A tyrosine on a surface helix is the most distinctive feature of this site. It offers a flat aromatic ring for packing and a hydroxyl for hydrogen bonding. It belongs to a CoA-binding protein from a Crocinitomicaceae bacterium, and the binder is a nanobody (VHH).

Target sequence: MNLAKKNTVLVLGASPNFNRYSYRAVTELNQQNYDVTAVGRRNGDINGIKIHQTIPTAQYDIITVYLNVQNQRLYEQKLIQLKPKRIILNPGAENPSFEKLAHKNGIEVIVACSLVMLSLRNFELKL
Starting binder sequence: QVQLQESGGGLVQPGGSLRLSCAASGTSISENLFGWYRQAPGKERELVASISSGGFTQYAESVEGRFTISRDNVKNTLYLQMNSLKPEDTAMYYCRDFMTQSWGQGTQVTVSS

Co-folded model of the target and the binder:
């Protein structure tokens, strides 16, 4: 039996430090029953969700980014190749040149705090 | 150790304005993500506005254009300016520090003719 597909979410820039917003974002996404993949530089887990150091091969509906512009450059081409429906650049991750590039490739990019979107219940709005 | 104290609520007519304040201690308004929530009778608490450490703001659709969140970092105080108030804005209003997950005691806003 095939049930409605849950949106898959990649958290890019995840941290095992519970005092980081990326940690809380992974936790909240999991609690709201999203299919969450966490990717970051440091090994660890977030309440049982493994932090991968490279992006696993998969389709992601939404990618939420917690990396500054300099660290984003390592991923920009990969993010375009992944072709998510939406990329969220959290405050501090704004990247106008990447936003233009992603839009040209049919990828919606927004600047917003993902924790706030999850709290407002508009994380998937118009997806 | 974290204390959040809301004030500024009251009774106001439709179309009126109020300014809510949240004085914080044991946490930093300028360094953490803060928000205003509200809870109407019989409803769950809902976020209405937030402000990040860098000053980025987000609003619930129901209040966008009417409410403005702001802060005074010297006084370590969060504000919510509420204009064009409607009866459906009637609720207990709470400030919240997202990092420590702390709440204040709330301040009542009642919009009634």
């Amino acid at each position: 039996m095939n049930l409605a597909k849950k949106n898959t979410v990649l958290v890019l820039g995840a941290s095992p430090n519970f005092n980081r917003y990326s940690y809380r974002a992974v936790t909240e996404l999991n609690q709201q029953n999203y299919d969450v993949t966490a990717v970051g530089r440091r090994n660890g887990d977030i309440n049982g969700i493994k932090i991968h150091q490279t992006i696993p091969t998969a389709q992601y509906d939404i990618i939420t980014v917690y990396l500054n512009v300099q660290n984003q450059r390592l991923y920009e081409q990969k993010l375009i190749q992944l072709k998510p429906k939406r990329i969220i650049l959290n405050p501090g991750a704004e990247n106008p040149s990447f936003e233009k590039l992603a839009h040209k490739n049919g990828i919606e990019v927004i600047v917003a705090c993902s924790l706030v979107m999850l709290s407002l219940r508009n994380f998937e709005l118009k997806l | 150790q974290v204390q959040l104290q809301e004030s500024g609520g009251g009774l106001v007519q439709p179309g009126g304005s109020l300014r809510l304040s949240c004085a914080a201690s044991g946490t930093s308004i300028s360094e953490n993500l803060f928000g205003w929530y509200r809870q109407a009778p019989g409803k769950e608490r809902e976020l209405v506005a937030s402000i990040s450490s860098g000053g980025f703001t987000q609003y619930a659709e129901s209040v966008e254009g009417r409410f403005t969140i702001s802060r005074d970092n010297v006084k370590n105080t969060l504000y919510l300016q509420m204009n064009s108030l409607k009866p459906e804005d009637t609720a207990m209003y709470y400030c919240r520090d997202f990092m420590t997950q702390s709440w204040g005691q709330g301040t009542q806003v009642t919009v009634s003719s």

That tyrosine is Y21 of the target. Nearby on the target's helices are R24, which is positively charged, and L115, V116, M117, S119 and L120, which are mostly nonpolar. Strand residues V111 and A112 and loop residues N19, P91 and C113 complete the site. Binder residues are numbered sequentially along the chain shown.

In the starting model, binder L33 and M99 pack on Y21, and their backbones hydrogen-bond to Y21 and R24 respectively. Binder F56 packs on P91, V111 and A112, while Q58 packs on A112, C113 and V116. S50 and L47 also reach V116, and L47 extends to S119 and L120.

All effects below come from comparing the interface scores that a structure prediction model gives each design; the structures are computed too, and nothing here is measured. Each step is judged against the template, the best design so far.

## Step 1: positions 33, 50 and 59

Q: The template takes L33W in CDR1 plus S50R + Y59W in CDR2. What happens to predicted affinity?

A: It decreases sharply, so the template stays as it is. L33 packs on target Y21 and V116, S50 packs on V116, and Y59 only grazes L120. The model finds no reliable placement for the variant, so its new contacts can't be read. One plausible reason is the charge that R50 brings to nonpolar V116, but the three substitutions aren't separated.

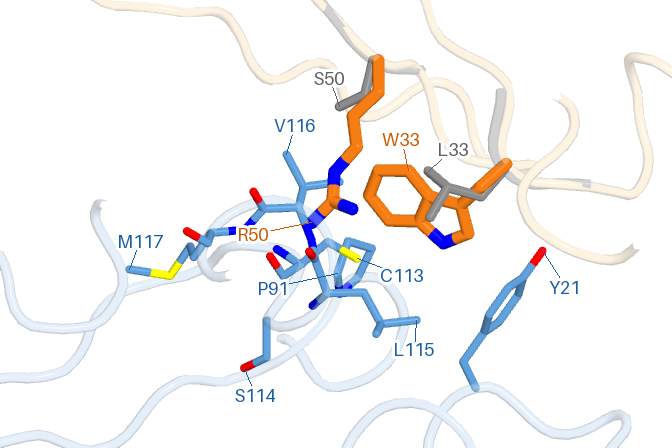
Close-up of L33W and S50R laid onto the earlier design's pose, with the old side chains gray, the new ones orange and target residues including Y21, P91, C113 and V116 blue. Here and below, any dashes link polar atoms that lie close in one sampled model; some don't hold up in repeat predictions, and the text doesn't count them.

## Step 2: positions 33 and 56

Q: Now L33A in CDR1 is paired with F56N in CDR2. Does the smaller, more polar pair help?

A: No, the pair is expected to hurt badly, and neither substitution is kept. F56 packs on target P91, V111 and A112, a nonpolar group that polar asparagine probably suits less well. Alanine also has less side chain than leucine to offer Y21 and V116. With no dependable pose for the variant, the blame can't be divided.

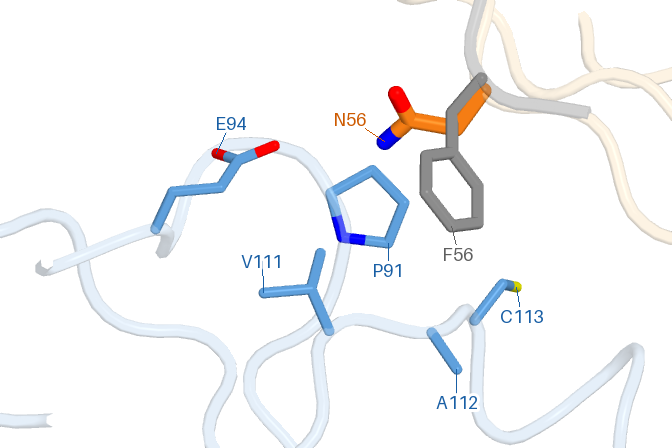
Close-up of F56N laid onto the earlier design's pose, with target residues P91, E94, V111, A112 and C113.

## Step 3: positions 58 and 101

Q: Q58M in CDR2 comes with Q101L in CDR3. Is giving up two polar side chains worthwhile?

A: Computed binding goes up, and both substitutions enter the template. M58 keeps Q58's packing on target A112, C113 and V116 but loses the side chain's hydrogen bond to the backbone of C113. Methionine is nonpolar, which may suit A112 and V116 better. L101 makes no lasting contact with the target. Elsewhere, F98 now packs on V116 and M99 on R24, while L47 lets go of V116. The gain belongs to the pair.

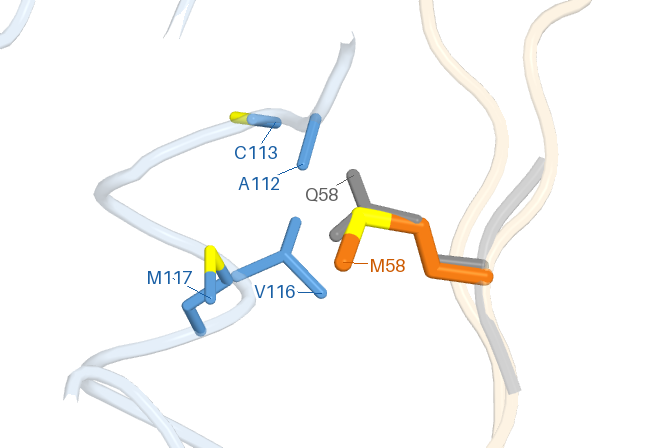
Close-up of Q58M with target residues A112, C113, V116 and M117.

## Step 4: positions 32, 52 and 58

Q: N32M in CDR1 joins S52T + M58E in CDR2. How does the new template respond?

A: Predicted affinity drops by a large margin, and all three are rejected. M58 sits on target A112, C113 and V116, where glutamate would put a negative charge against largely nonpolar surface; that is a likely problem, though not a proven one. S52 packs on P91, and N32 makes only slight contact with Y21. The variant's pose is too uncertain to show what replaces these contacts.

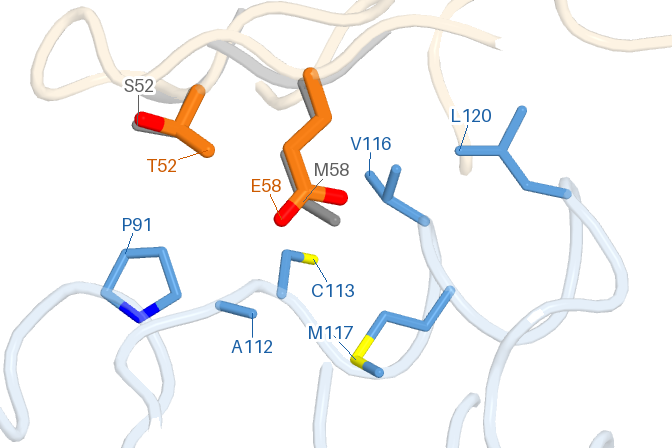
Close-up of M58E and S52T with target residues including P91, A112, C113 and V116.

## Step 5: positions 59, 98 and 99

Q: Y59I in CDR2 is combined with F98I + M99E in CDR3. Could a glutamate near target R24 pay off?

A: Not according to the model: the set is expected to hurt severely, and the template is unchanged. Opposite charges attract, but M99 also packs on N19 and Y21, and charged glutamate is probably a poorer packing partner than methionine. F98 packs on V116 and hydrogen-bonds to R24 through its backbone. No trustworthy pose emerges, and the three effects remain entangled.

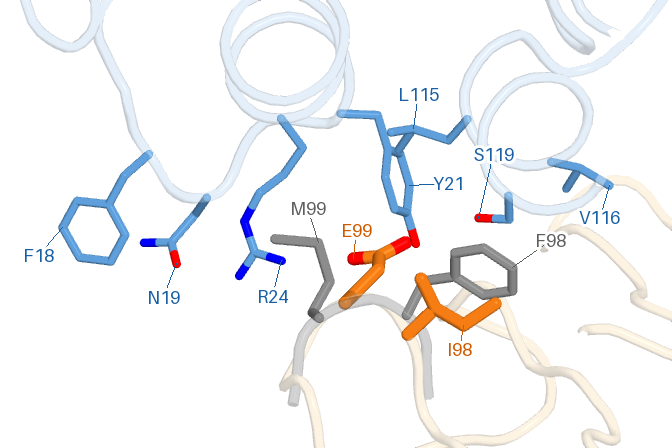
Close-up of M99E and F98I laid onto the earlier design's pose, with target residues including N19, Y21, R24 and V116.

## Step 6: position 99

Q: M99L stands alone in CDR3. Does swapping one nonpolar side chain for another matter?

A: Hardly at all: computed binding stays about level, and the template keeps M99. Leucine still packs on target Y21 and R24. It gives up the packing on N19, while its backbone gains a hydrogen bond to R24. The two side chains are similar in size and polarity, which fits the flat result.

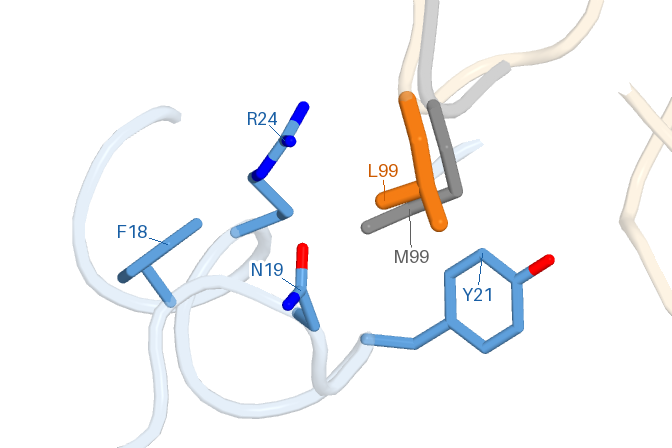
Close-up of M99L with target residues F18, N19, Y21 and R24.

## Step 7: position 52

Q: S52H is a single substitution in CDR2. What does a larger, ring-bearing side chain do here?

A: Predicted affinity increases, and H52 joins the template. S52 packs only on target P91; H52 packs on P91 and also on Y21. The longer aromatic side chain probably accounts for the extra reach. F98 loses its packing on V116 in this model, yet the overall prediction still improves.

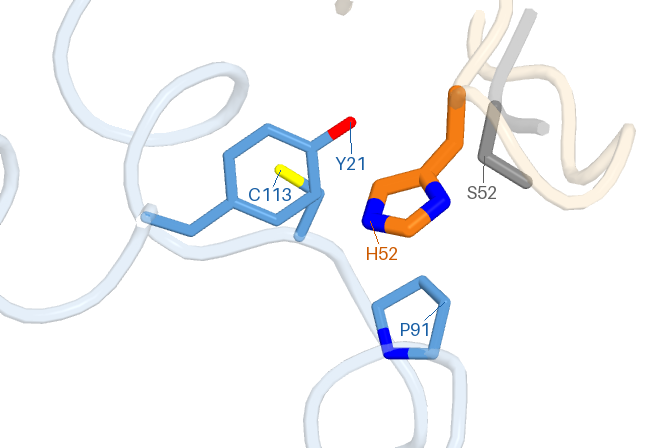
Close-up of S52H with target residues Y21, P91 and C113.

## Step 8: positions 33 and 53

Q: L33F in CDR1 is tried with S53D in CDR2. Does Y21 tolerate the change?

A: The pair is expected to hurt a great deal, so it goes no further. Both residues work on target Y21: L33 packs on it, as well as on L115 and V116, and S53 hydrogen-bonds to it through both backbone and side chain. Phenylalanine is bulkier than leucine, and aspartate adds a negative charge. Either could upset the fit, but the variant has no firm pose to settle the matter.

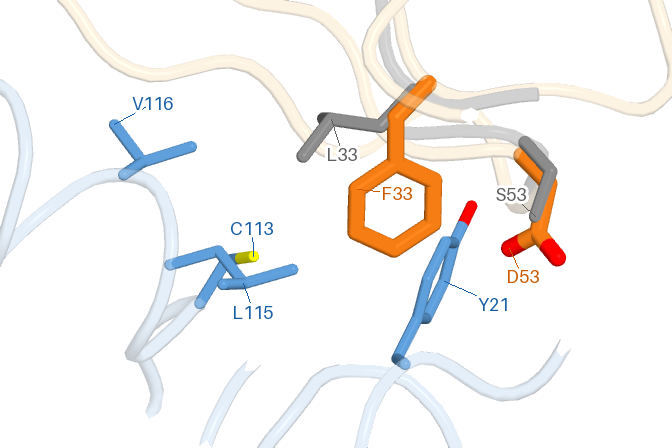
Close-up of L33F and S53D laid onto the earlier design's pose, with target residues Y21, C113, L115 and V116.

## Step 9: positions 99, 100 and 101

Q: Three neighbors in CDR3 change together: M99L + T100D + L101Q. Where does computed binding go?

A: Up, and all three are carried forward, with position 101 returning to its starting glutamine. L99 packs on target N19, Y21 and R24 and keeps the backbone hydrogen bond to R24, so it adds N19 to what M99 had. F98 regains its packing on V116. Neither D100 nor Q101 makes a steady contact with the target. M99L alone changes little in step 6, but the template is different there, so the credit stays with the set.

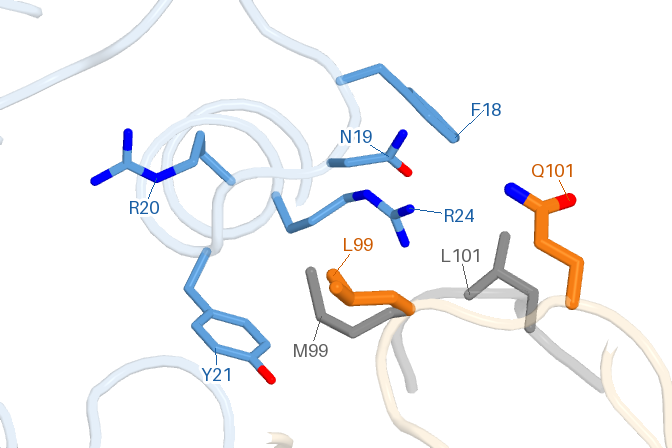
Close-up of M99L and L101Q with target residues F18, N19, R20, Y21 and R24.

## Step 10: positions 59 and 98

Q: Y59R in CDR2 and F98T in CDR3 arrive together. Can the template absorb them?

A: Predicted affinity falls heavily, and the template holds. T98 no longer packs on target V116, plausibly because threonine is smaller and more polar than phenylalanine. R59 loses even the light touch Y59 has on L120. L33's backbone hydrogen bond to Y21 and H52's packing on C113 also disappear. S53 gains a hydrogen bond to Y21, which doesn't make up the loss.

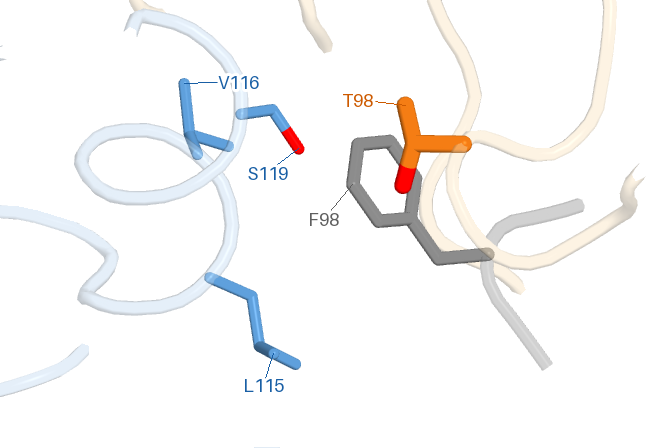
Close-up of F98T with target residues L115, V116 and S119.

## Step 11: positions 33, 58 and 59

Q: L33Y in CDR1 goes with M58I + Y59K in CDR2. Does this mix improve the fit?

A: It is expected to hurt strongly, and nothing is adopted. L33 packs on target Y21 and V116, and M58 on A112, C113 and V116. Tyrosine is larger and more polar than leucine, so crowding at position 33 is one possible cause. The model settles on no clear pose, and isoleucine and lysine change at the same time.

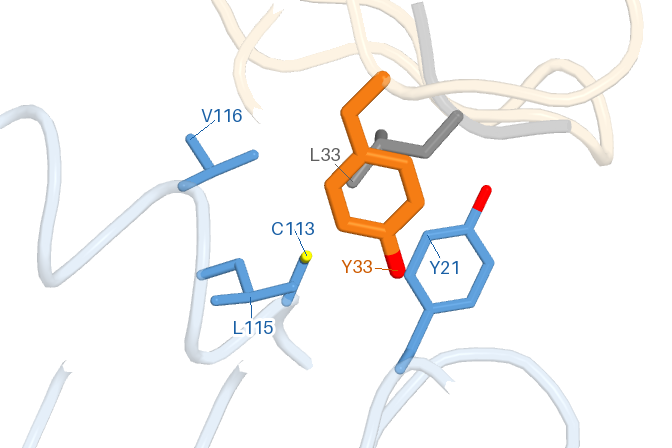
Close-up of L33Y with target residues Y21, C113, L115 and V116.

## Step 12: positions 33 and 98

Q: L33I in CDR1 is matched with F98E in CDR3. What is the effect on computed binding?

A: It goes down by a wide margin, leaving the template intact. F98 packs on target V116, and a charged glutamate is an unlikely partner for that nonpolar side chain. L33I is a subtler change, since both residues are nonpolar and equal in size. Without a reliable pose, its share can't be judged.

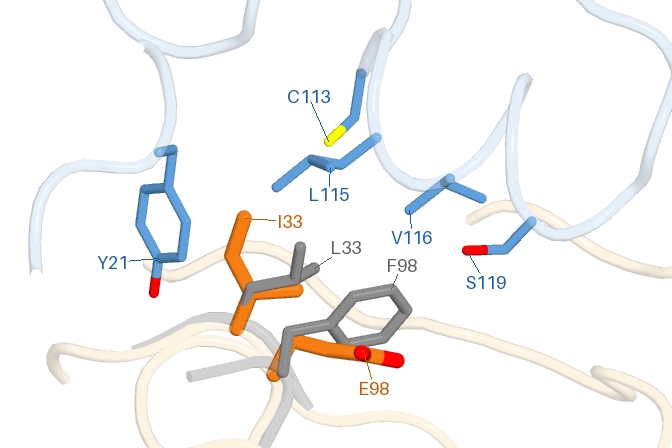
Close-up of L33I and F98E laid onto the earlier design's pose, with target residues including Y21, L115 and V116.

## Step 13: positions 56 and 99

Q: F56W in CDR2 is joined by L99I in CDR3. Do these conservative-looking changes pass?

A: No: predicted affinity decreases greatly, and both are dropped. W56 still packs on target V111 and A112 but loses P91. I99 keeps its packing on N19, Y21 and R24 but loses the backbone hydrogen bond to R24. H52 also leaves C113, and M58 leaves A112 and C113. Tryptophan's extra bulk may disturb this neighborhood, though the pair isn't separated.

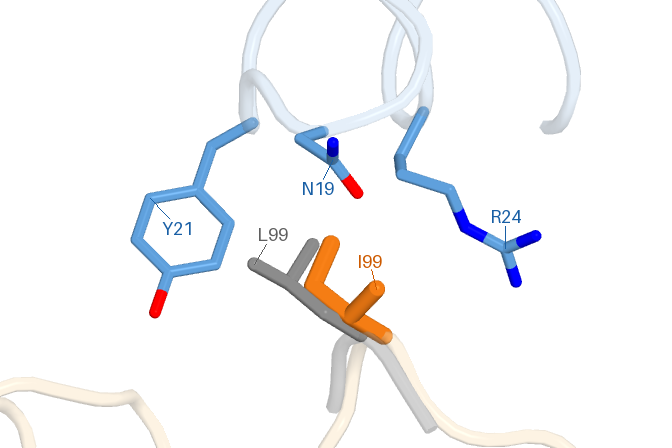
Close-up of L99I with target residues N19, Y21 and R24.

## Step 14: positions 32, 52 and 98

Q: N32M in CDR1, H52L in CDR2 and F98Q in CDR3 are made at once. Is the trio an improvement?

A: It is expected to hurt badly, and the template remains. H52 packs on target Y21, P91 and C113, while F98 packs on V116. Polar glutamine is probably a weaker match than phenylalanine for V116. The variant's pose is too unsure to read, so leucine at 52 and methionine at 32 can't be assessed separately.

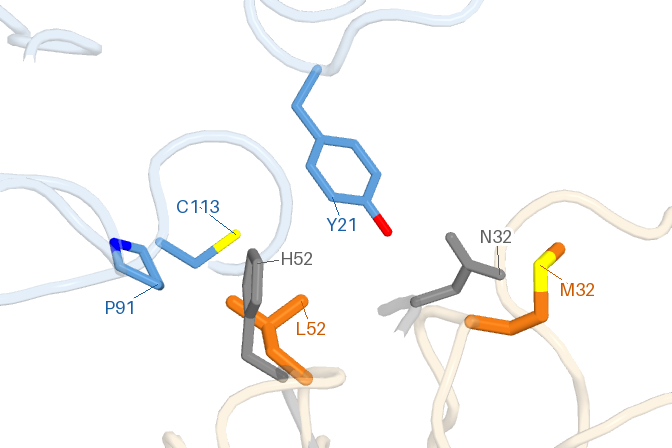
Close-up of H52L and N32M with target residues Y21, P91 and C113.

## Step 15: position 99

Q: L99N is a lone substitution in CDR3. Can a polar side chain serve next to R24?

A: Computed binding goes down clearly, so L99 stays. N99 forms a side-chain hydrogen bond to target R24, but the packing on N19, Y21 and R24 is gone, along with the backbone hydrogen bond to R24. L47 also loses S119. Polar asparagine probably can't replace leucine's nonpolar packing.

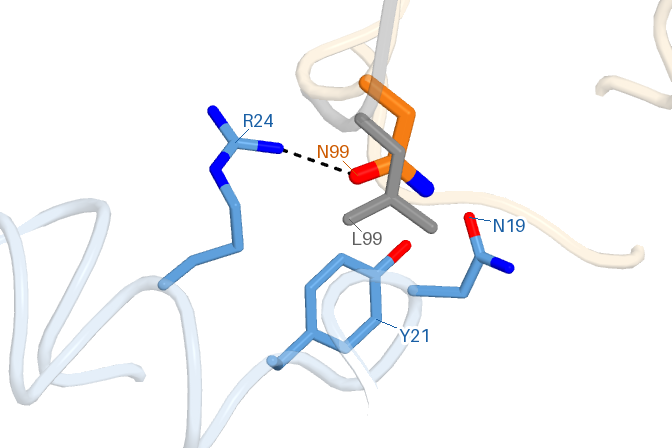
Close-up of L99N with target residues N19, Y21 and R24.

## Step 16: position 59

Q: Y59M changes one residue at the edge of the interface, in CDR2. Does so peripheral a position matter?

A: Very much: predicted affinity drops by a large amount, and Y59 is retained. The contacts don't explain it. Both side chains only skim target L120, and F98 even gains packing on L115. Tyrosine's role may lie outside direct contact with the target, but the model doesn't show what it is.

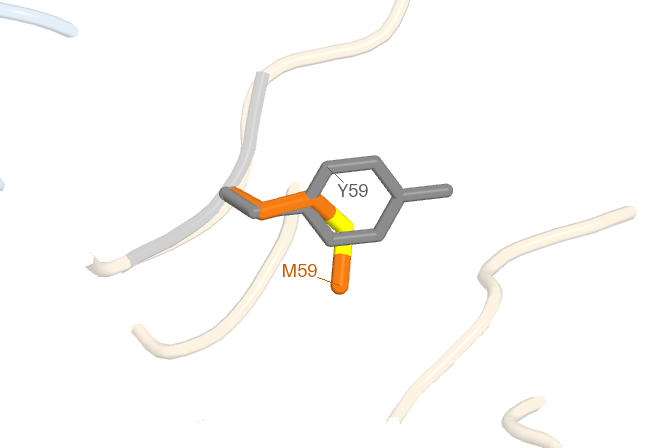
Close-up of Y59M, where no target residue is close enough to be drawn.

## Step 17: position 52

Q: H52F keeps an aromatic ring in CDR2 but removes its polar nitrogens. Is the ring enough?

A: Apparently not, since this substitution is expected to hurt by a plain margin and H52 is kept. F52 still packs on target Y21 and P91 but loses C113. Histidine is the more polar of the two rings, which may suit this spot better.

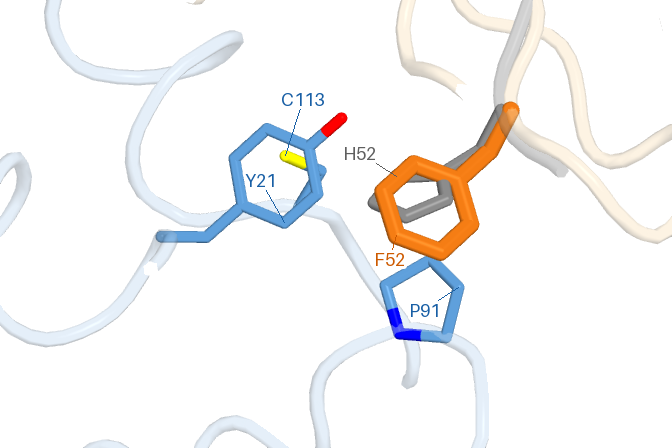
Close-up of H52F with target residues Y21, P91 and C113.

## Step 18: positions 59 and 98

Q: Y59W in CDR2 and F98Y in CDR3 both keep aromatic side chains. Does the template gain?

A: Computed binding goes far down, and neither is accepted. F98 packs on target V116, and tyrosine adds a polar hydroxyl that may be unwelcome beside it. Y59 has only its faint contact with L120. No confident pose is available to divide the loss between them.

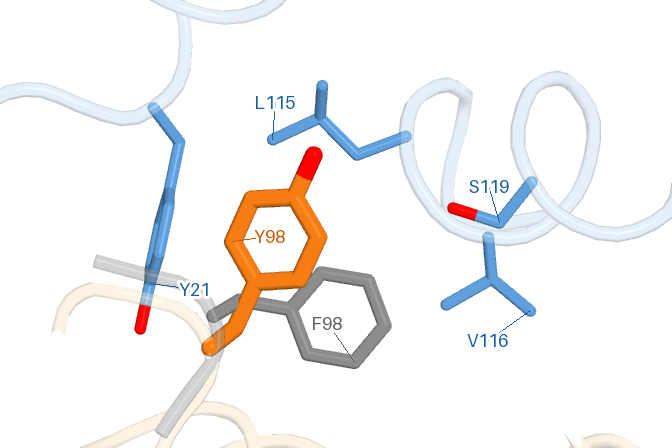
Close-up of F98Y with target residues Y21, L115, V116 and S119.

## The best design

The best design is the template set in step 9. It differs from the start by S52H, Q58M, M99L and T100D, and its predicted affinity is far higher than the starting design's.

Final binder sequence: QVQLQESGGGLVQPGGSLRLSCAASGTSISENLFGWYRQAPGKERELVASIHSGGFTMYAESVEGRFTISRDNVKNTLYLQMNSLKPEDTAMYYCRDFLDQSWGQGTQVTVSS

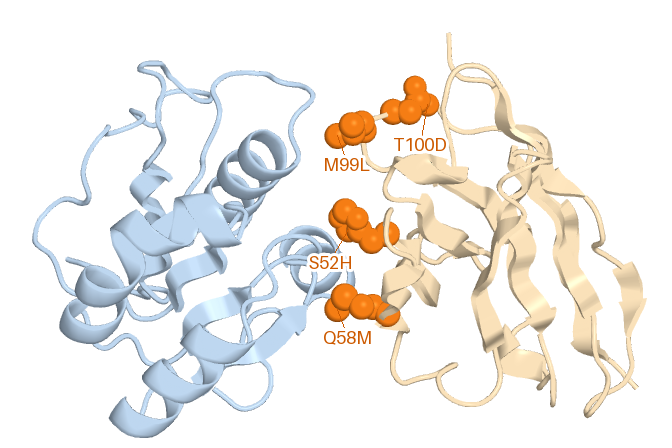
The whole final complex, with the target pale blue, the binder pale orange and the side chains that differ from the start shown as orange spheres.

## What this target wants from a binder

The predictions favor a mostly nonpolar binder surface with a few well-placed polar contacts. The clearest lesson is at position 52, beside target Y21, P91 and C113: histidine does better than serine or phenylalanine when each is compared singly. Position 99, facing N19, Y21 and R24, favors a nonpolar side chain. Methionine and leucine are nearly equal in the direct comparison, while asparagine alone hurts.

Position 58 favors methionine against A112, C113 and V116, though its gain arrives together with Q101L. Tyrosine at 59 is worth keeping: methionine alone costs a great deal, for reasons the contacts leave open.

Leucine at 33, against Y21 and V116, and phenylalanine at 56 and 98, against P91, V111 and A112 and against V116, look best left alone. Every replacement tried there falls in a set that does much worse, but none is tested alone, so this advice is provisional.

Charge is best kept off the nonpolar contact surface. R50, D53, E58, E98 and E99 all appear in sets predicted to be much worse, again without being isolated. D100 is in the best design, but it makes no steady contact with the target.